# Mutating a nanobody against a LexA DNA-binding domain protein

The target is a LexA repressor DNA-binding domain-containing protein from Hyphomicrobiales, possibly just one domain of it.

Target sequence: MSQKSGTARPTGSHRFTQKQGQYLAFIHVYAHMFHQPPAEADMQRHFRVSPPSVHQMVLGLERDGLISRLPGVARSIAILVPPDELPILEWLNIDPS

Starting nanobody (VHH): QVQLVESGGGLVQPGGSLRLSCAASGFTLDGVNVLYVGWFRQAPGQGLEAVAAIISASGIAYYADSVKGRFTISRDNSKNTLYLQMNSLRAEDTAVYYCAAGIYDSSTNYRLDEYWGQGTLVTVSS

Structure prediction before any mutation:
């Protein structure tokens, strides 16, 4: 069940924000399908956001210990969150908050 | 009962085109619990390779790098059929092509069930 608090980090919050969870879910699903992580361009297209927005999200995920990656190496993202802790990927209504 | 039935494979010259079809029954291709629908292929002596997929119900398509610009995945929801248009075919595209779907079952605590078609052979040879 998705969080409905309306803030990025409500009291008693998830390990990650709702928006972060959607990125993690997408990365997981993409890697399941294609046996490699998505490139940032794949995330730009899926979430319909600009390249700088995706890059800042990727840096934030890394900073928060939710992924690892090799800087400068495409498709090097590895999820550090167990799959059973990931939210279900929502196809249309990704809330920025 | 979920079923996927592929058709449209055959022998084609390099540079030629084919359109594969995958008729789905027992679920709708754009259903809210459908995580992905897509095409995989397996060349002789090789493992399975994802070719193209629609991830989530949004209809947004994703492609393996090896087929980008040459292949187009699409679905026709009125016919509940998934397609793969293959243009500019190359010898390395020779494989058995499978239609597949990943479907969440909310009644089983969101277990993902994967369904596969029987496969259709595509041979690209001069």
């Amino acid at each position: 069940m998705s969080q409905k608090s309306g803030t990025a980090r409500p009291t008693g919050s998830h390990r990650f924000t709702q928006k972060q969870g959607q990125y993690l879910a997408f990365i997981h699903v993409y890697a399941h399908m294609f046996h490699q992580p998505p490139a940032e361009a794949d995330m730009q297209r899926h979430f319909r956001v600009s390249p700088p927005s995706v890059h800042q999200m990727v840096l934030g995920l890394e900073r928060d210990g939710l992924i690892s990656r090799l800087p400068g190496v495409a498709r090097s993202i590895a999820i550090l969150v167990p799959p059973d802790e990931l939210p279900i990927l929502e196809w249309l209504n990704i809330d920025p908050s | 009962q979920v079923q996927l039935v592929e058709s449209g494979g055959g022998l084609v010259q390099p540079g030629g085109s084919l359109r594969l079809s995958c008729a789905a029954s027992g679920f709708t291709l754009d259903g809210v619990n459908v995580l992905y629908v897509g095409w995989f292929r397996q060349a002789p002596g090789q493992g399975l390779e994802a070719v193209a997929a629609i991830i989530s119900a949004s209809g947004i398509a994703y492609y393996a790098d090896s087929v980008k610009g040459r292949f187009t995945i699409s679905r026709d929801n009125s016919k509940n059929t998934l397609y793969l248009q293959m243009n500019s075919l190359r010898a390395e595209d020779t494989a058995v092509y499978y239609c597949a779907a990943g479907i969440y079952d909310s009644s089983t605590n969101y277990r993902l069930d994967e369904y596969w078609g029987q496969g259709t052979l595509v041979t690209v040879s001069s």

The site combines target helices and loops. On the helices, binder L35 and I55 meet target V29, binder Y36 and F40 meet target M33, and binder Y62 lies against target F26, Y30, F34 and H46. Along a loop near the target's C-terminus, I88 touches binder Y104 and Y110, and W91 touches binder A57 and S58.

All structures and effects on binding here are computed, not measured. Numbering is sequential along each chain rather than by an antibody scheme. Each step mutates the baseline, the best binder so far.

## Step 1: Y36M and I60Y

Together, Y36M in CDR1 and I60Y in CDR2 underperform in silico. In the baseline, Y36 rests on target M33, and I60 on target R45 and H46. The variant cannot be placed reliably, and neither mutation can be blamed alone.

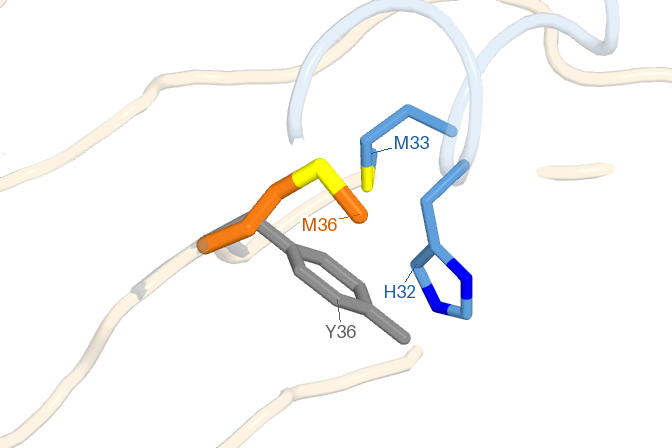
Y36M overlaid on the earlier pose near target H32 and M33, with the old side chain gray, the new one orange and the target blue. Dashes in these pictures mark polar contacts in a single prediction; some don't hold up in repeat predictions, and the text doesn't count them.

## Step 2: A53K

A53K in CDR2 is predicted to impair binding. The alanine just grazes target M33 and F34. The variant's pose is uncertain, but a long, charged lysine probably suits these nonpolar neighbors poorly.

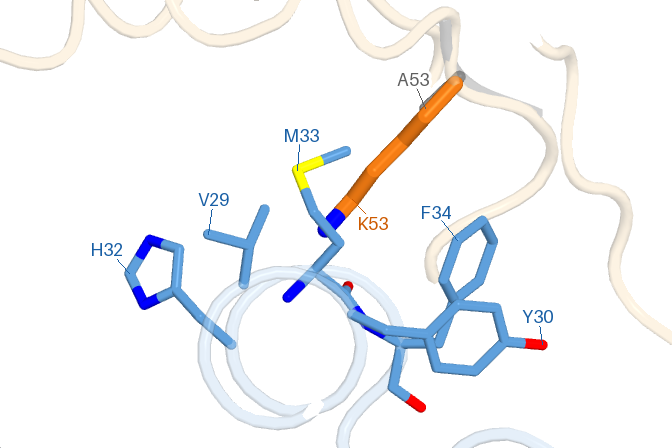
A53K overlaid on the earlier pose, with target V29, Y30, H32, M33 and F34.

## Step 3: L112Y

With L112Y in CDR3, predicted affinity is higher, and the variant becomes the baseline. Leucine brushes target H32, while tyrosine lightly touches both H28 and H32. The benefit may arise elsewhere: binder I55 gains target F26, binder Y110 gains target L86, and binder Y104 hydrogen-bonds to the target L89 backbone, although binder S58 leaves target W91.

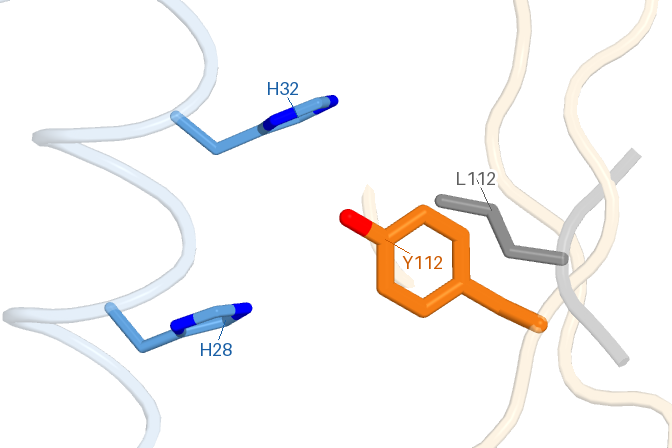
L112Y beside target H28 and H32.

## Step 4: Y110W

Y110W in CDR3 leaves predicted affinity about the same and is not kept. Tyrosine lies against target A25, H28, L86 and P87, pairing its backbone with that of L86. Tryptophan only skims target P83, D84 and L86, and binder I55 loses target V29. These thinner contacts do not explain the neutral result.

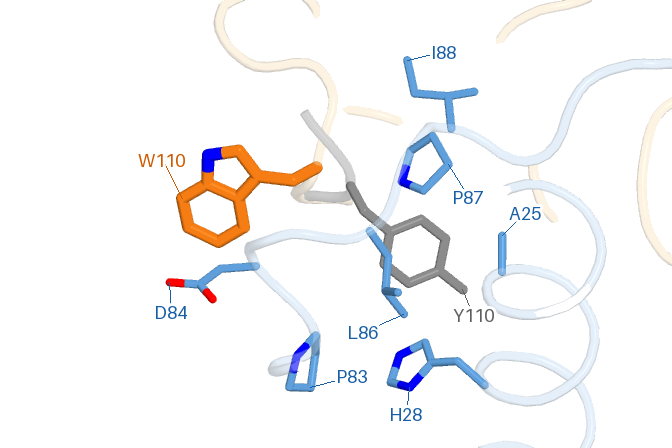
Y110W with target A25, H28, P83, D84, L86, P87 and I88.

## Step 5: Y36L

Y36L is predicted to destabilize the complex greatly. It removes the CDR1 ring that rests on target M33, and no dependable pose emerges. Aromatic rings pair well with methionine, so hydrophobicity alone may be insufficient here.

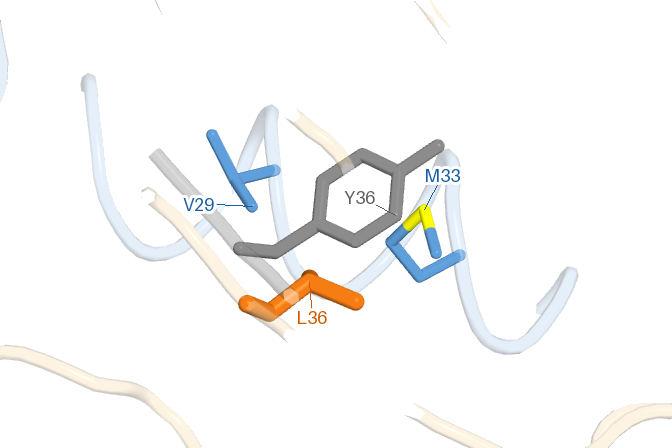
Y36L near target V29 and M33.

## Step 6: Y104V

Predicted affinity is lower with Y104V in CDR3. Tyrosine covers target I88 and hydrogen-bonds to the L89 backbone. Valine's placement is unresolved, but a short side chain without a hydroxyl is unlikely to do both jobs.

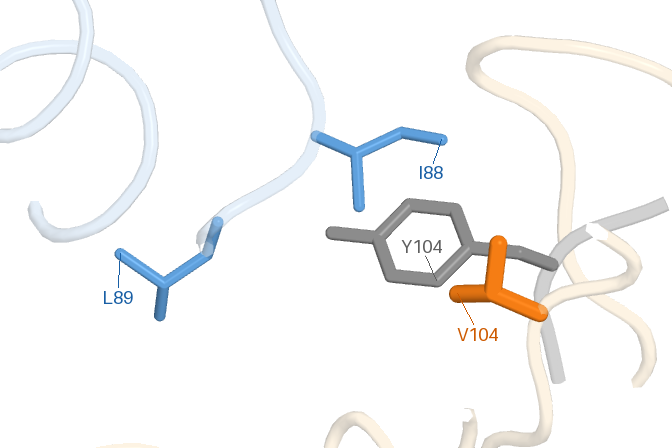
Y104V near target I88 and L89.

## Step 7: Y62V

The CDR2 mutation Y62V underperforms by a wide margin in silico. Tyrosine contacts target F26, Y30, F34 and D42 and hydrogen-bonds to H46. There is no trustworthy model of the new complex, but valine presumably leaves this aromatic patch poorly covered.

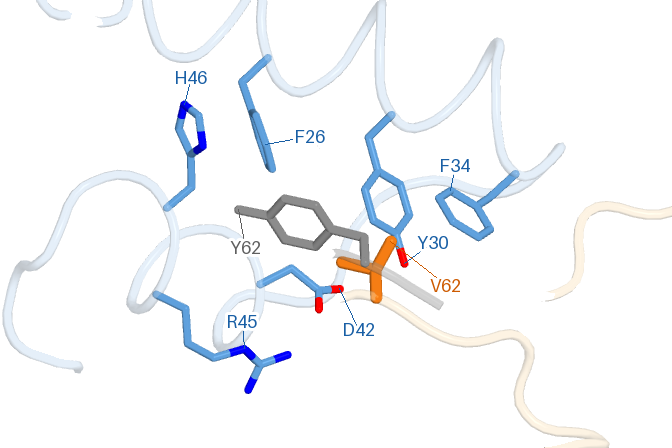
Y62V among target F26, Y30, F34, D42, R45 and H46.

## Step 8: S56D

S56D in CDR2 is predicted to impair binding severely. Serine makes only glancing contact with target H46, L89 and E90. Aspartate may be repelled by E90 or be costly to strip of water, though the uncertain pose cannot confirm either idea.

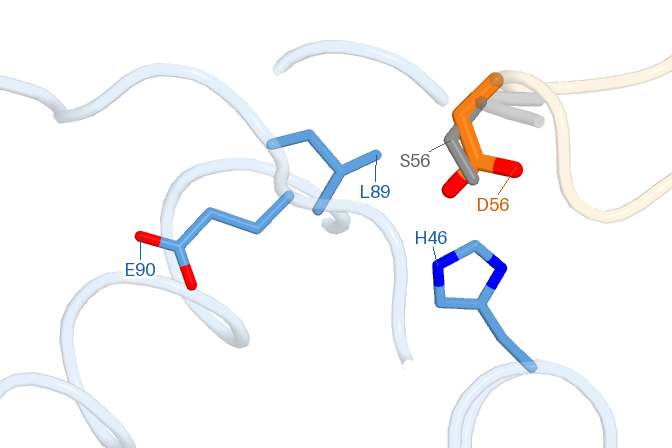
S56D with target H46, L89 and E90.

## Step 9: A57P

A57P in CDR2 is predicted to stabilize the complex and is carried forward. Alanine touches target W91 and bonds to it through the binder backbone. Proline gives up that hydrogen bond but spreads across target L89, E90 and W91, and its ring may also stiffen CDR2.

Nearby, target H46 gains a hydrogen bond from binder S58 and loses contact with binder I60. Binder Y62 shifts its hydrogen bond from target H46 to the D42 backbone, and binder I55 leaves target Y30.

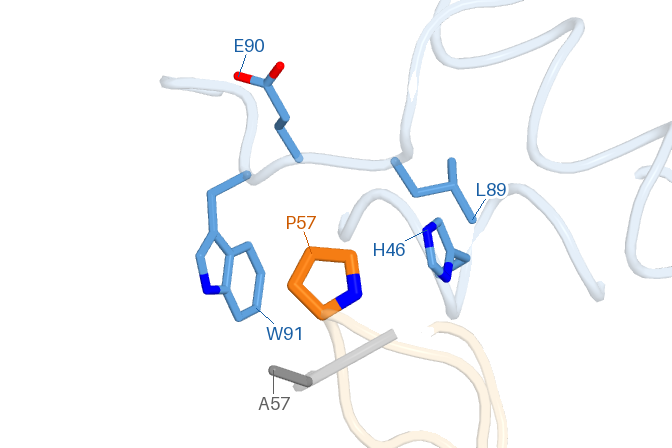
A57P with target H46, L89, E90 and W91.

## Step 10: I60Q

I60Q lowers predicted affinity. Both side chains lie against target R45, so the contacts offer little explanation. A nonpolar residue may better suit the hydrocarbon part of the arginine.

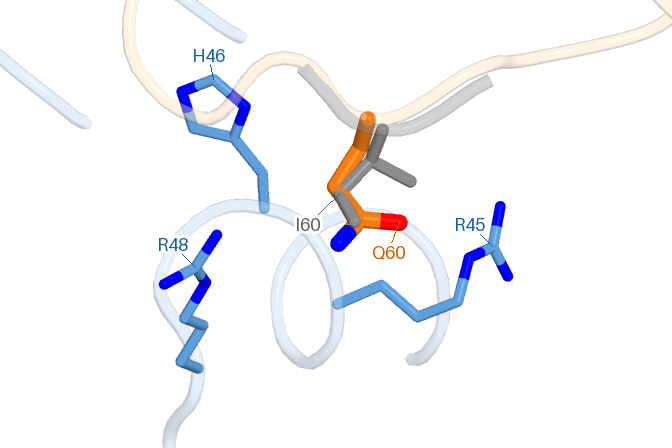
I60Q beside target R45, H46 and R48.

## Step 11: P57S and Y104R

Combining P57S with Y104R gives much lower predicted affinity. Both original residues hold the same target loop, proline at L89 through W91 and tyrosine at I88 and L89. Replacing both rings may loosen that hold, but the pose is unreliable and the two effects cannot be separated.

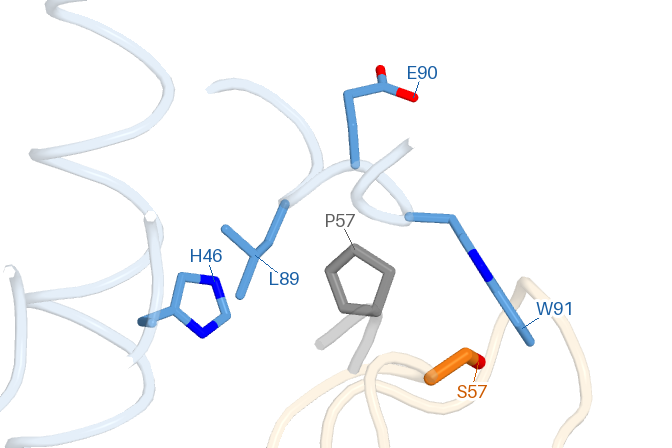
P57S near target H46, L89, E90 and W91.

## Step 12: P57L

P57L strongly underperforms in silico. Proline's fit against target L89, E90 and W91 gives way to a poorly defined complex. Leucine is also nonpolar, which suggests that shape or backbone preference matters here.

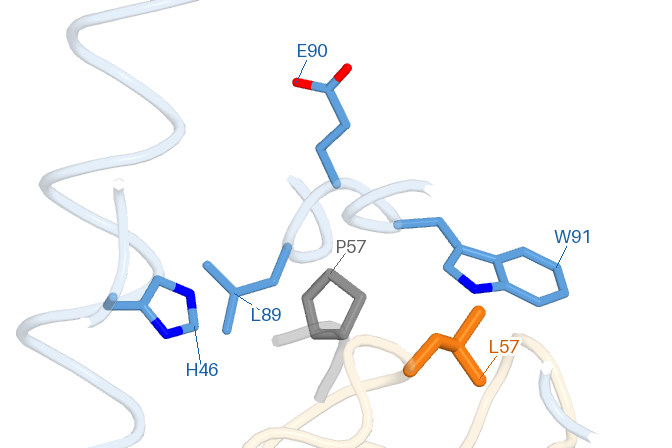
P57L near target H46, L89, E90 and W91.

## Step 13: S56N and I60V

The CDR2 pair S56N and I60V is predicted to improve binding, and both enter the baseline. Asparagine grazes target H46 and L89 as serine does, and valine keeps the contact with target R45. Elsewhere, binder S58 gains a backbone hydrogen bond to target R48, while binder Y110 settles against target A25 and bonds to its backbone. Neither mutation can be credited alone.

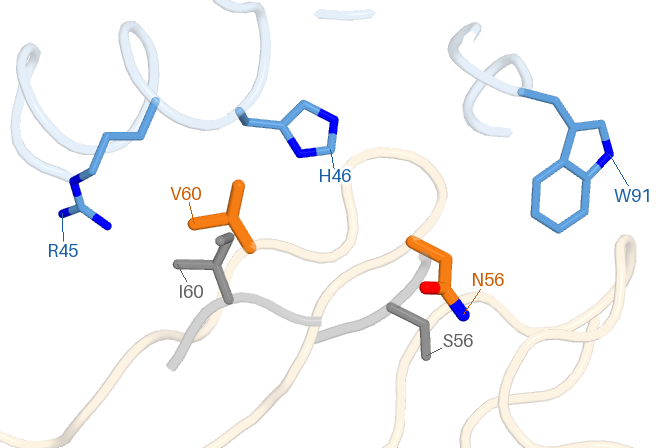
S56N and I60V with target R45, H46 and W91.

## Step 14: Y110R

Y110R performs on a par with the baseline in silico and is set aside. Tyrosine contacts target A25, H28, L86 and P87, whereas arginine finds no lasting partner, and binder I55 loses target V29. Why these losses carry no clear penalty is unexplained.

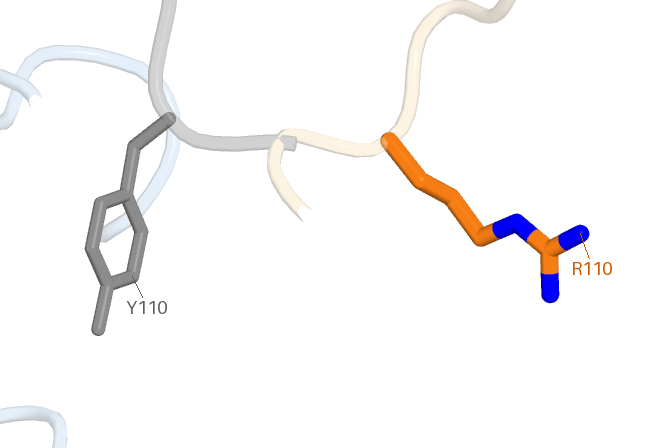
Y110R with the old binder overlaid on the new pose and no target residue close enough to draw.

## Step 15: V32M and D113L

V32M in CDR1 and D113L in CDR3 are jointly predicted to destabilize the complex sharply. V32 has no consistent target contact, and D113 touches target S2. The binder's loops may change shape, but without a reliable pose or single mutants the cause stays open.

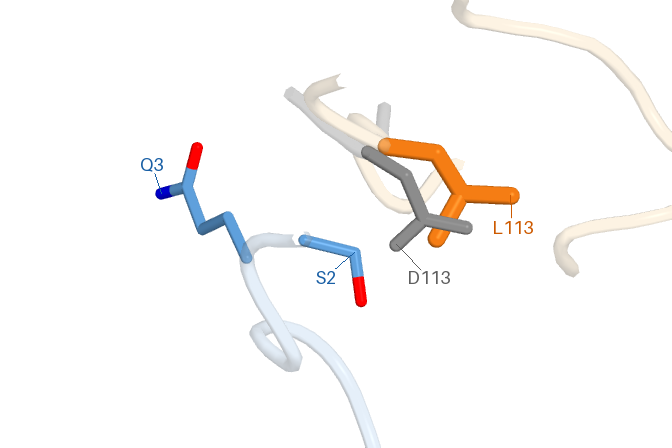
D113L overlaid on the earlier pose near target S2 and Q3.

## Step 16: N109G

Predicted binding is essentially unchanged by N109G in CDR3, so asparagine stays. It lightly touches target D84, L86 and I88, and glycine still brushes the latter two. The side chain seems to contribute little.

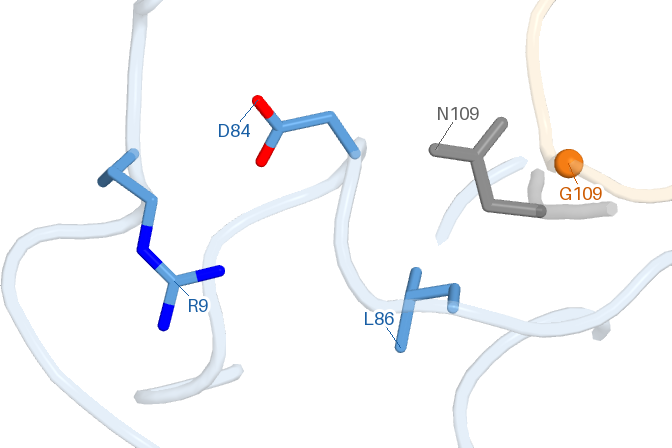
N109G with target R9, D84 and L86.

## Step 17: Y110M

Y110M outperforms the baseline in silico and is adopted. Methionine loses tyrosine's hydrogen bond to target A25, but keeps its packing partners and the backbone pairing with L86, and adds target V29 and I88. A flexible, nonpolar chain probably fits better between the helix and loop. Binder T108 also gains a backbone pairing with target I88, while binder I55 and E114 lose packing against target V29 and H32, respectively.

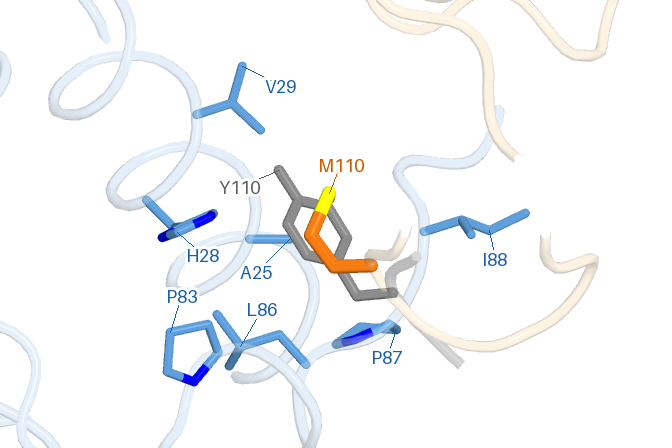
Y110M among target A25, H28, V29, P83, L86, P87 and I88.

## Step 18: P57I

P57I makes little difference to predicted affinity, and proline remains. Isoleucine covers the same target residues, L89, E90 and W91, and binder E114 regains packing against target H32. Unlike leucine, isoleucine branches next to the backbone and may restrain it somewhat as proline does, though the two were tried on different baselines.

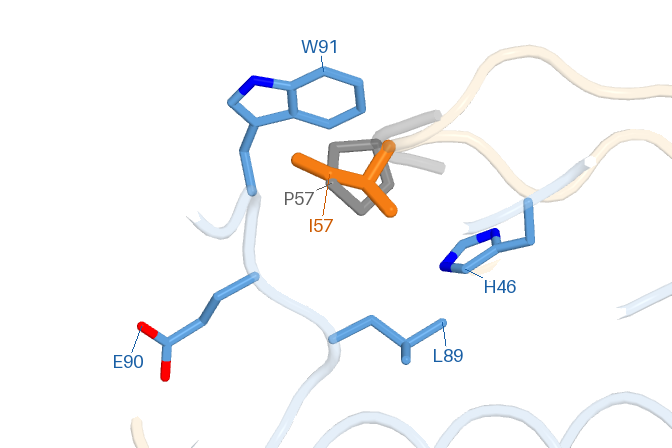
P57I with target H46, L89, E90 and W91.

## Step 19: Y112F

Y112F roughly matches the baseline in silico and is not retained. Phenylalanine keeps the ring against target H32 but loses the hydrogen bond to it, while binder E114 gains packing there. The hydroxyl appears dispensable.

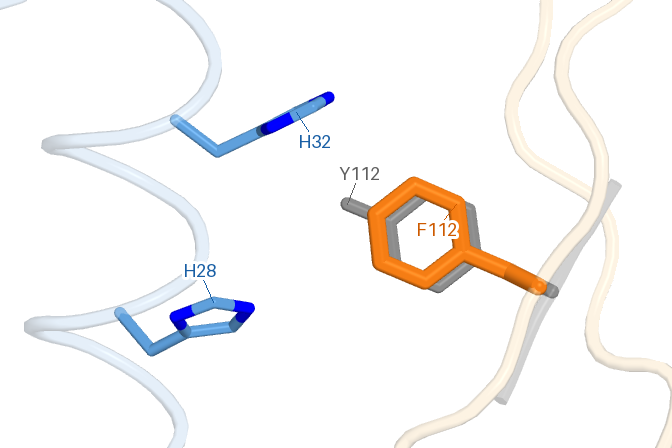
Y112F beside target H28 and H32.

## The resulting design

The best design comes from step 17 and carries S56N, A57P, I60V, Y110M and L112Y. Its predicted affinity is far higher than that of the starting nanobody, and its interface is modelled with confidence.

Final sequence: QVQLVESGGGLVQPGGSLRLSCAASGFTLDGVNVLYVGWFRQAPGQGLEAVAAIINPSGVAYYADSVKGRFTISRDNSKNTLYLQMNSLRAEDTAVYYCAAGIYDSSTNMRYDEYWGQGTLVTVSS

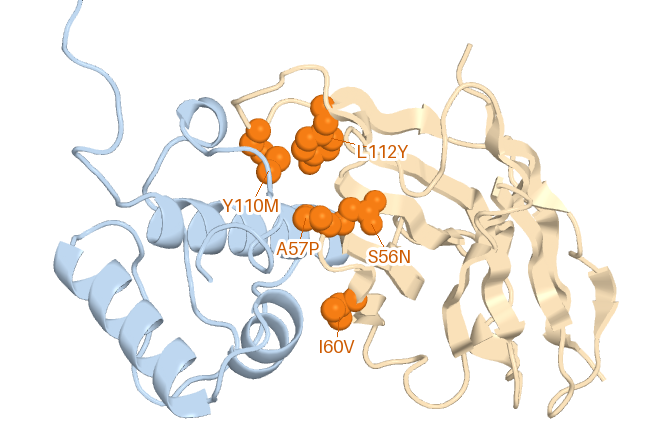
The whole final complex, with the target pale blue, the binder pale orange and the mutated side chains as orange spheres.

## What this target wants from a binder

On the target's helices, the predictions favor aromatic side chains: binder Y36 against target M33, binder Y62 against target F26, Y30 and F34, and tyrosine or phenylalanine at binder 112 against target H32. Beside target R45, they favor valine or isoleucine at binder 60 over glutamine.

Along the target loop from L86 to W91, they favor nonpolar packing combined with hydrogen bonds to the backbone. On the binder, this means tyrosine at 104, proline or isoleucine at 57, and backbone pairing through 108 and 110. Position 110 tolerates varied side chains, but methionine does best among those tried.

The predictions argue against small aliphatic replacements for binder Y36, Y62 and Y104, and against leucine at 57. They also disfavor lysine at binder 53 and aspartate at 56, where alanine and a neutral polar residue, respectively, fare better. Even a position that hardly touches the target can be a poor place for a charge.